A helical minibinder against HisIE

The target was the histidine biosynthesis bifunctional protein HisIE, and the starting design was a minibinder of 94 residues. All structures and effects of mutation described here came from computation, not from experiment.

Target sequence: MAKEYTEELLIDFGSDGKKLLPVVTQDFTTKEVLILSFVNQEAFEETRRSGYATYWSRSRNELWKKGLTSGDLLRMEEIRINCEQNSLLYLVTPEGKGACHAKDESGMPFSSCYYRKITDSNKLEKI

Starting design: GELEEAIKEALTEEGAETLVKDPLEGKRQLRRFVREGRKKAKSEEQKETLDKLYSVGLKIIRYARKYPNLAPLIKEIAKALNEEFARILREILQ

Predicted structure:
Amino acid sequence: MAKEYTEELLIDFGSDGKKLLPVVTQDFTTKEVLILSFVNQEAFEETRRSGYATYWSRSRNELWKKGLTSGDLLRMEEIRINCEQNSLLYLVTPEGKGACHAKDESGMPFSSCYYRKITDSNKLEKI
Amino acid sequence: GELEEAIKEALTEEGAETLVKDPLEGKRQLRRFVREGRKKAKSEEQKETLDKLYSVGLKIIRYARKYPNLAPLIKEIAKALNEEFARILREILQ
């Protein structure tokens, strides 16, 4: 595939810039996977401009800069792209207490949205 | 209980070593100290102190990763941080 072997950035956000690409966000230091979210062209460009992870909220149909209100901002270290240029990896340094909006019993946001495993009995167990 | 166990963990040599050598487990260790302290904190000031120590602990982890040749020095700073965690957790326990 031409996209796999080129040095050109060839992300397809659609003709109107509204096509969504999945984004995995990972802690640059600990390598913990934090969230899976989505970006359109506007959110991708805002991330690059501001240096803070910015996503597209499908439910609100608007930009979502993670942690803007809470102070749990995710500072960009690096953006990587997969071979076919249709998904992204945001490597970040979290500046707050956690990347998830959900909170533990102490009121502290979970570090990652992936704080539960699925057991063999189809139950959820916190890790 | 879990708070007493967090205090013991904070005072170990292994705890300081973890912050320097294992960023993910180091972060999990710091989160245990904050969680157990916040669950029993008697004031917002104690919660704020715990959150501030957490923030400093994260910086220690990142510096140890960025400057591996300084690991022995950073370990001494990590030990001092964990002693401060133990101090506030003991205050909360009383």
């Amino acid at each position: 595939m031409a996209k796999e072997y080129t040095e050109e950035l060839l992300i397809d956000f659609g003709s109107d810039g509204k096509k969504l690409l999945p984004v995995v966000t990972q802690d640059f230091t600990t390598k913990e996977v934090l969230i899976l979210s989505f970006v359109n062209q506007e959110a991708f460009e805002e991330t690059r401009r501001s240096g803070y992870a910015t996503y597209w909220s499908r439910s609100r149909n608007e930009l979502w800069k993670k942690g803007l209100t809470s102070g749990d901002l995710l500072r960009m270290e690096e953006i990587r792209i997969n071979c076919e240029q249709n998904s992204l990896l945001y490597l970040v340094t979290p500046e707050g207490k956690g990347a998830c909006h959900a909170k533990d019993e102490s009121g502290m946001p979970f570090s990652s949205c992936y704080y539960r495993k699925i057991t063999d009995s189809n139950k959820l167990e916190k890790i | 209980g879990e708070l007493e166990e967090a205090i013991k963990e904070a005072l170990t040599e292994e705890g300081a070593e973890t912050l320097v050598k294992d960023p993910l487990e180091g972060k999990r260790q710091l989160r245990r100290f904050v969680r157990e302290g916040r669950k029993k904190a008697k004031s917002e000031e104690q919660k704020e102190t715990l959150d501030k120590l957490y923030s400093v602990g994260l910086k220690i982890i990142r510096y140890a990763r960025k400057y591996p040749n300084l690991a022995p020095l950073i370990k001494e700073i990590a030990k001092a941080l964990n002693e401060e965690f133990a101090r506030i957790l003991r205050e909360i326990l009383q």

The binder faced the target with its third and fourth helices. On helix 3, Pro23, Leu24 and Lys27 met the target loop around Thr30, while Arg31, Val34, Arg35, Arg38 and Lys39 lay along the target loop from Asp104 to Ser111. On helix 4, Asp51 and Tyr54 met the target's Lys97 and Met108, and Arg62 and Arg65 reached its Thr29. Each variant was compared with its parent sequence, the best design up to that point.

1. P23E+R38I altered helix 3, where Pro23 rested on target Thr29 and Thr30, and Arg38 hydrogen-bonded to the backbone of target Ser106, near Lys97. The mutant was predicted to bind far less avidly than the parent sequence. No reliable pose emerged, so the two mutations' effects could not be traced.

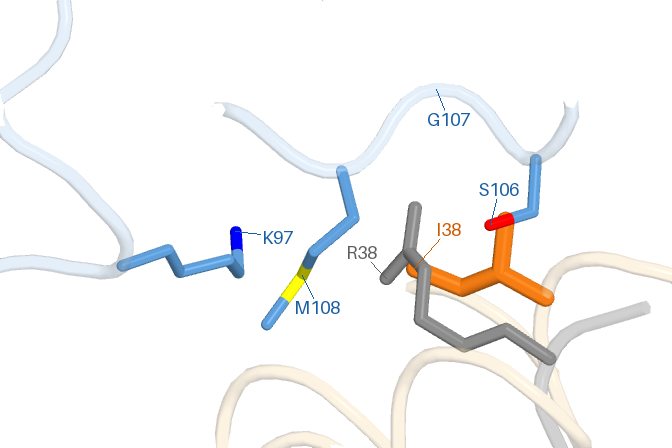
R38I beside target Lys97, Ser106 and Met108, with the old side chain gray, the new one orange and target residues blue. Dashes in these pictures mark polar contacts in a single prediction; some don't hold up in repeat predictions, and the text doesn't count them.

2. P23Y+R31L+V34I+D51N changed Pro23 together with Arg31, which hydrogen-bonded to the target backbone at Lys97 and Pro109, Val34, which touched target Met108, and Asp51, which paired with target Lys97. The result was likely a much poorer binder, and it could not be placed with confidence. Leucine cannot make arginine's hydrogen bonds, nor asparagine a salt bridge, and either loss may have mattered.

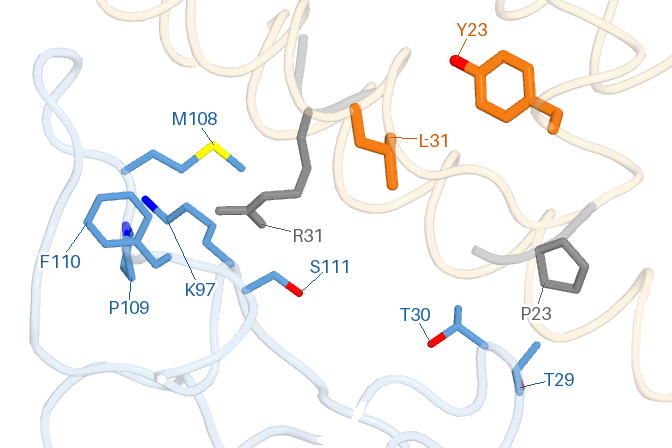
R31L and P23Y, laid onto the parent's pose, with target Thr29, Thr30, Lys97 and Pro109.

3. R31E+R38L replaced both helix 3 arginines that bonded to the target backbone. The predicted interaction suffered severely, leaving no dependable pose. Backbone carbonyls need hydrogen-bond donors, which neither glutamate nor leucine offers, and this was a plausible cause.

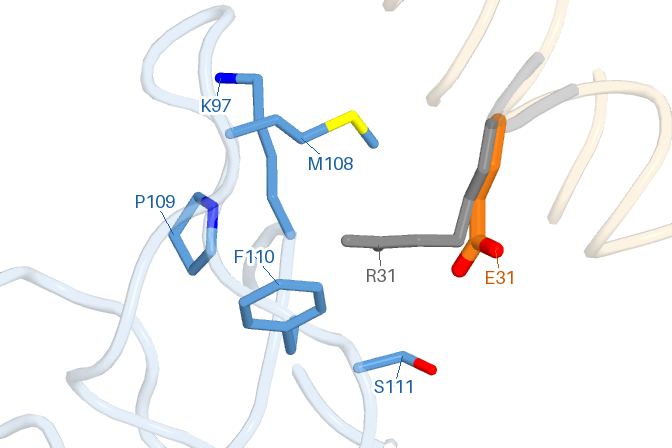
R31E with target Lys97 and Met108 through Ser111.

4. K27E+Y54I replaced Lys27, which formed salt bridges with target Asp27 and Glu32, and Tyr54, which lay against target Met108. Due to these mutations, the modelled interaction was undermined. Ile54 still reached target Met108, although binder Arg31 no longer did. Glu27 faced the two target carboxylates, suggesting that repulsion had replaced attraction.

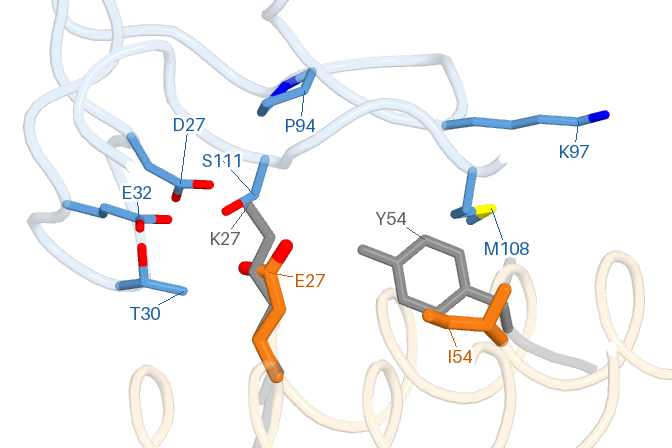
K27E and Y54I with target Asp27, Glu32 and Met108.

5. P23K+R31Y+R35I+Y54F changed Pro23, Arg31 and Tyr54 again, along with Arg35, which touched target Asp104. This mutant was expected to bind much less avidly. Its placement was uncertain, and the loss of Arg31's backbone bonds was only one possible explanation.

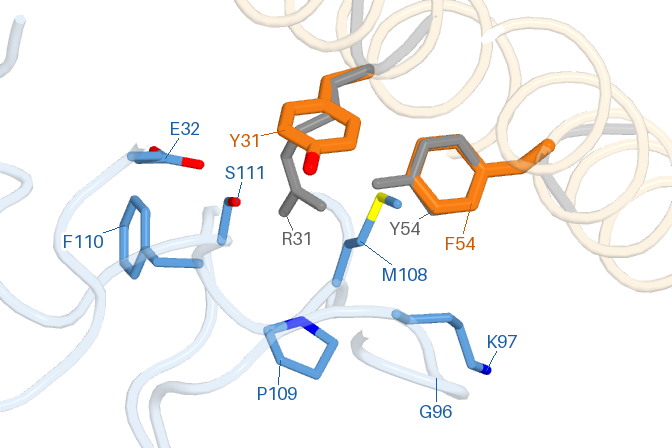
R31Y and Y54F, laid onto the parent's pose, with target Lys97, Met108 and Pro109.

6. D51E+Y54V lengthened the acid paired with target Lys97 and shrank the side chain against target Met108. The variant was likely a far poorer binder. No trustworthy pose was available to explain this, though valine may have been too short to fill the ring's space.

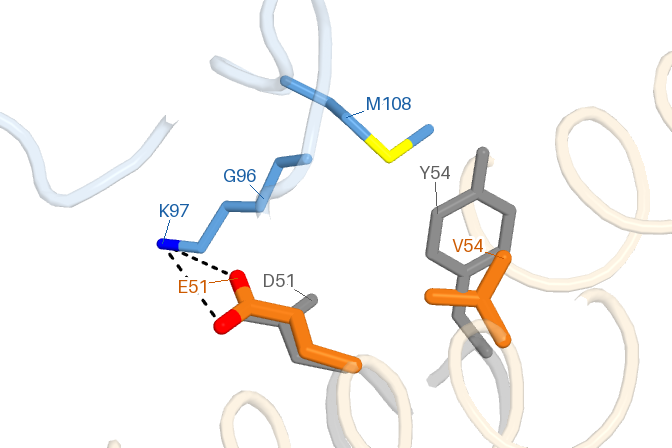
D51E and Y54V with target Gly96, Lys97 and Met108.

7. P23L+R62Y replaced two neighbours of target Thr29, of which Arg62 also touched target Thr93 and bonded to the Pro94 backbone. The computed interaction suffered greatly, and no convincing pose was found. Every variant lacking Pro23 had fared this way, but none had changed it alone.

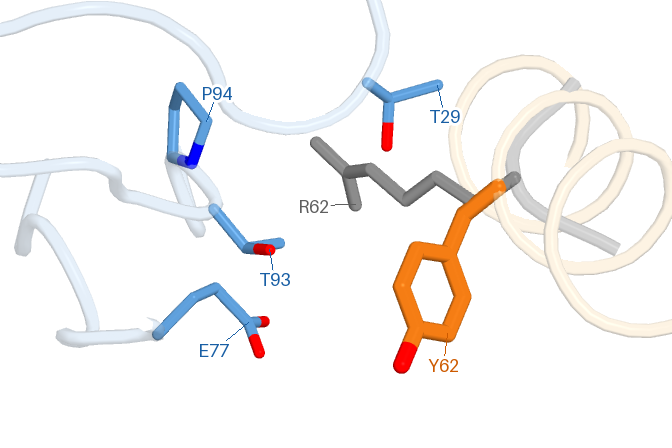
R62Y, laid onto the parent's pose, with target Thr29, Thr93 and Pro94.

8. S55L+R65Y altered helix 4, where Ser55 had no steady partner and Arg65 leaned on target Thr29. With these mutations the predicted interaction was reinforced, and the variant became the parent sequence. Leu55 covered target Gly96, Tyr65 kept the Thr29 contact and hydrogen-bonded to target Lys31, and binder Arg38 settled against target Ser106. Glycine leaves the backbone open to a nonpolar neighbour, and tyrosine can approach lysine without charge repulsion, so either mutation could have helped.

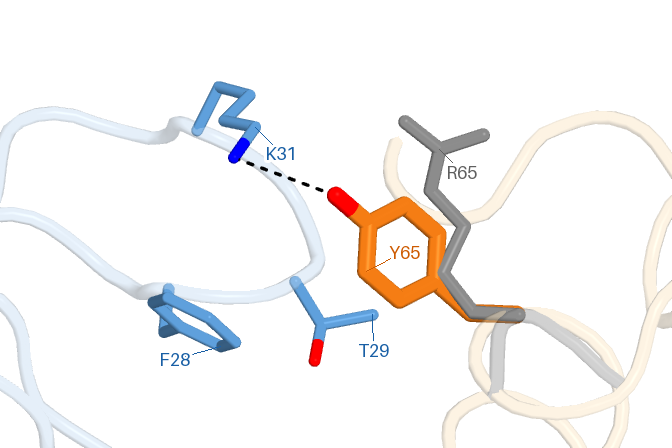
R65Y with target Phe28, Thr29 and Lys31.

9. Y54F+R62Q removed the hydroxyl from a ring now touching target Lys97 and Met108, and shortened the side chain bonded to target Pro94. The mutant was predicted to bind more avidly and was carried forward. Phe54 kept both contacts, Gln62 gave up target Thr29 but held Thr93 and Pro94, and binder Tyr65 gained target Phe28. A neutral amide apparently sufficed for the backbone bond, although neither mutation could be credited separately.

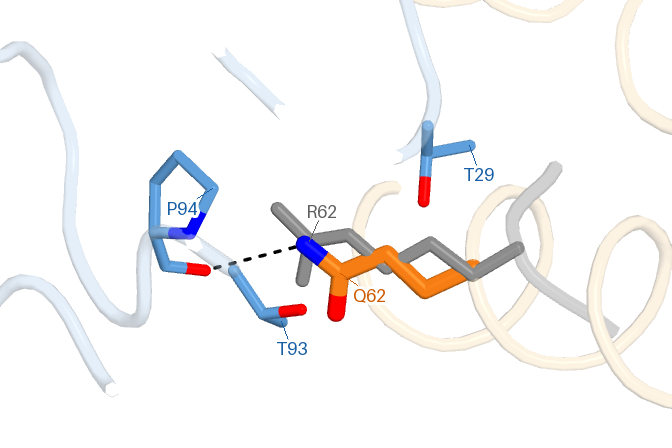
R62Q with target Thr29, Thr93 and Pro94.

10. L24K+R31K+Y65R+A71K replaced Leu24, which touched target Thr30 and Glu32, the backbone-bonding Arg31, the recently added Tyr65, and Ala71, which had no steady contact. The product was likely a much poorer binder. Lys24 only grazed target Thr30, and Lys71 found no partner. The binder's Lys31 kept the backbone bonds but lost target Phe110 and Ser111, while Arg65 left target Phe28 and lay near the target's own Lys31. Thinner packing and charge repulsion probably both contributed.

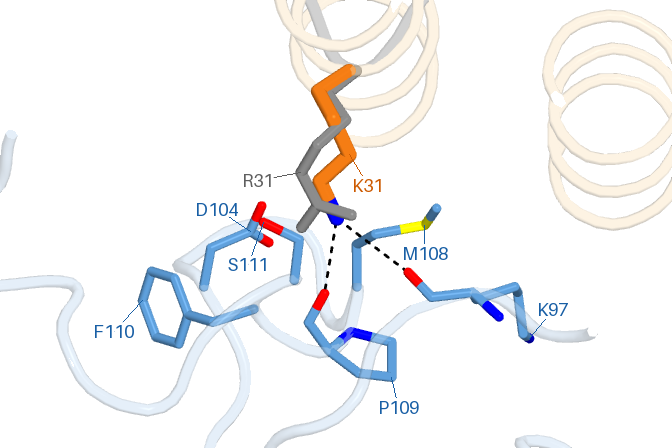
R31K with target Lys97 and Met108 through Ser111.

11. F54I+Y65W exchanged the ring against target Lys97 and Met108 and the ring against target Phe28, Thr29 and Lys31. The modelled interaction suffered badly. Of those partners, Ile54 retained only Lys97 and Trp65 only Thr29, and binder Lys27 lost its hydrogen bond to target Ser111. Shape seemed to matter more than hydrophobicity alone.

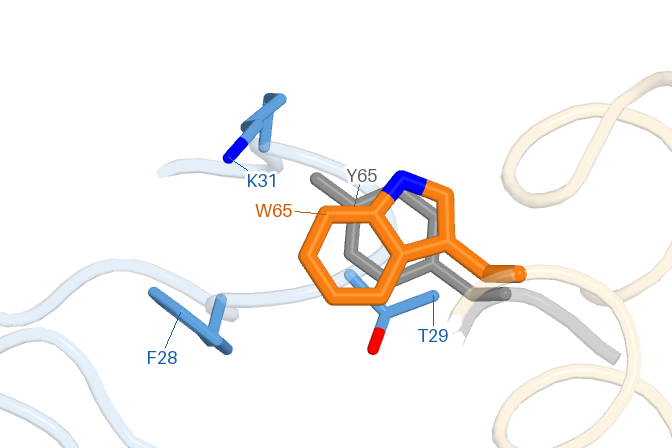
Y65W with target Phe28, Thr29 and Lys31.

12. K39L+L58Q+K66R+L70K changed Lys39, which lay against target Glu105 and Ser106, Leu58, which brushed target Pro94 and Gly96, and two residues without steady contacts. Due to this set, the computed interaction was reinforced, giving a new parent sequence. Leu39 kept both neighbours, and Lys70 stayed unengaged. Gln58 bonded to the backbone of target Gly96, Arg66 paired with target Glu77 despite the nearby Arg75, and binder Arg35 gained a salt bridge to target Glu105. Together, these polar contacts plausibly explained the gain.

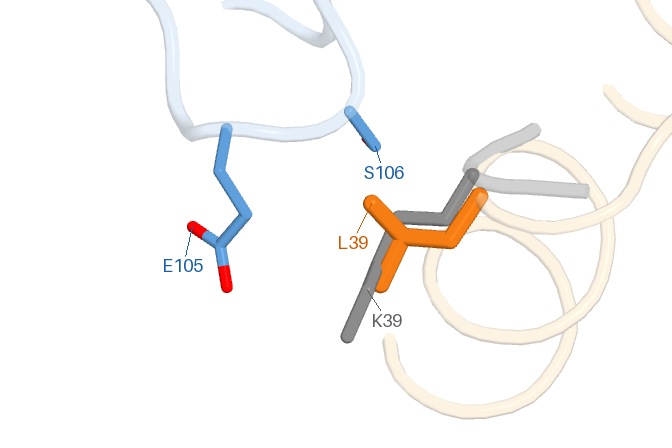
K39L with target Glu105 and Ser106.

13. L24W+K27F+R35K+L55V replaced the binder residues that met, respectively, target Thr30, the Asp27 and Glu32 pair, Glu105 and Gly96. The mutant was expected to bind less avidly. Trp24 moved to target Glu32 and Lys35 preserved its salt bridge, but Phe27 merely rested on target Thr30 and Ser111, and Val55 lost target Gly96. The missing Lys27 salt bridges and the shorter reach at position 55 were likely costs.

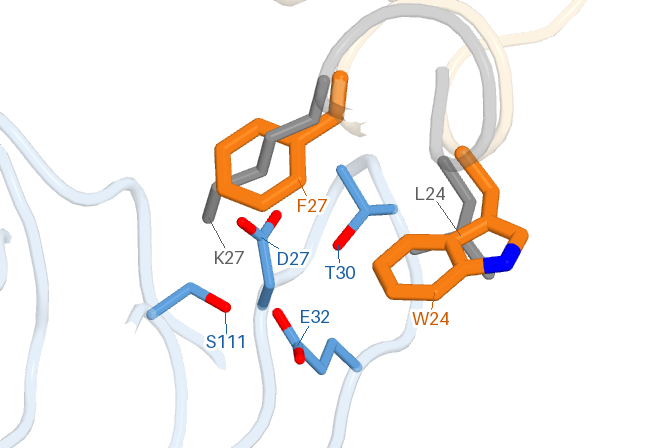
K27F and L24W with target Asp27, Thr30, Glu32 and Ser111.

14. Q58R+R66Y replaced the partners of target Gly96 and Glu77. The variant was likely a far poorer binder. Arg58 nevertheless bonded to the target backbone at Pro94 and Gly96, and Tyr66 touched target Phe28 and hydrogen-bonded to Glu77. These contacts hardly explained so large a fall, though the Glu77 salt bridge was gone, as were the hydrogen bonds from binder Lys27 and Gln62 to target Ser111 and Pro94.

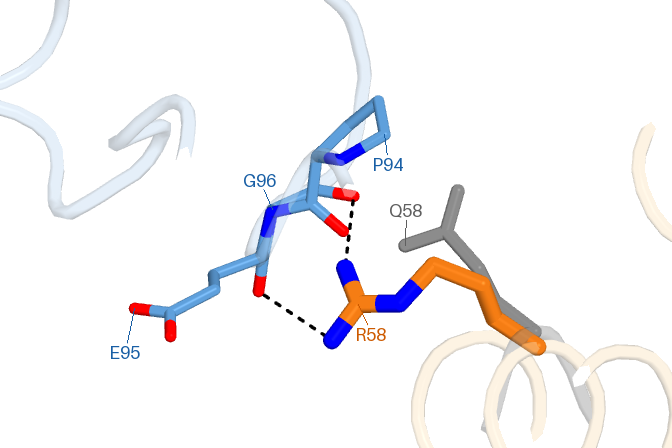
Q58R with target Pro94, Glu95 and Gly96.

15. K27I+R31Q+L55Y+R66H changed the salt-bridging Lys27 and Arg66, the backbone-bonding Arg31, and Leu55 over target Gly96. The predicted interaction suffered heavily. Tyr55 reached target Gly96 and Lys97, but Ile27 and His66 made only glancing contacts, and Gln31 bonded only to target Ser111. Binder Arg35 also lost its salt bridge, so the loss of polar anchors probably outweighed any added packing.

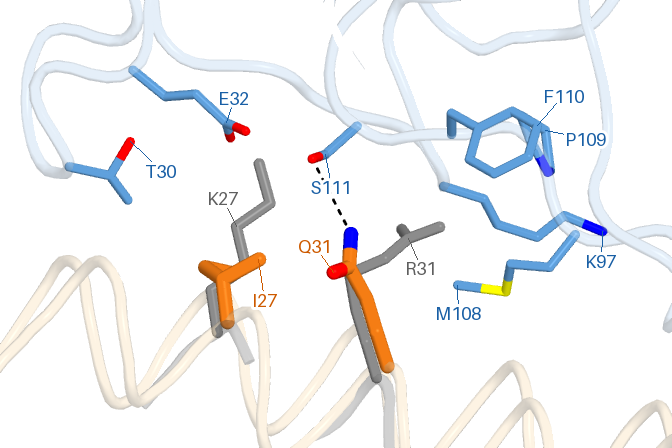
R31Q and K27I with target Thr30, Glu32, Lys97, Pro109 and Ser111.

16. F54H+L55I replaced the adjacent residues covering target Gly96, Lys97 and Met108. Owing to this pair, the modelled interaction was greatly undermined. Ile55 held target Gly96, but His54 kept only Lys97, and binder Lys27 lost its bond to target Ser111. A smaller, more polar ring presumably suited the target's methionine less well.

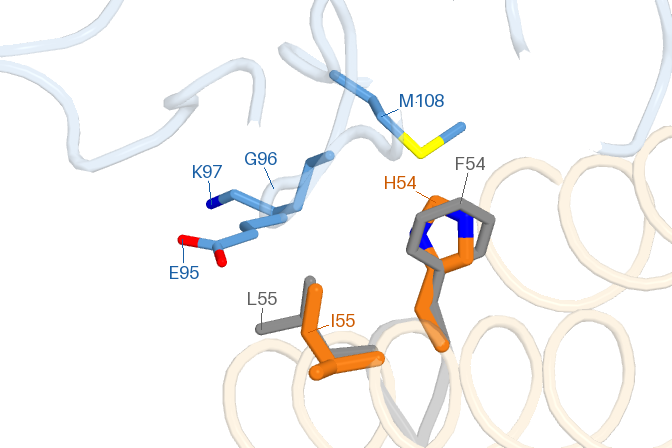
F54H and L55I with target Gly96, Lys97 and Met108.

The best design was variant 12, which carried K39L+Y54F+S55L+L58Q+R62Q+R65Y+K66R+L70K. It was predicted to bind far better than the starting design, and its interface was modelled with confidence.

Final design: GELEEAIKEALTEEGAETLVKDPLEGKRQLRRFVREGRLKAKSEEQKETLDKLFLVGQKIIQYAYRYPNKAPLIKEIAKALNEEFARILREILQ

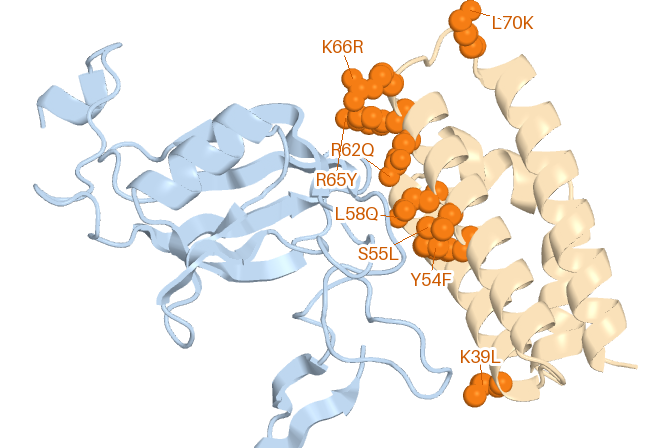
The final complex, with the target pale blue, the binder pale orange and side chains that differ from the start as orange spheres.

Because every variant combined mutations, the preferences at single positions remained inferences. On helix 3, the predictions favored keeping Lys27 against target Asp27 and Glu32, and Arg31 and Arg38 as donors to the target's loop backbone. They also favored the nonpolar Pro23 and Leu24 beside target Thr30, and a positive side chain at position 35 for target Glu105.

On helix 4, they favored Asp51 opposite target Lys97, Phe54 against target Met108, Leu55 over target Gly96, and glutamines at 58 and 62 as neutral donors to the target backbone. Tyr65 suited target Phe28 and Lys31, and Arg66 suited target Glu77. The predictions disfavored variants that removed or reversed the charge at binder position 27, replaced Arg31 even with lysine, or put a smaller side chain than phenylalanine at position 54.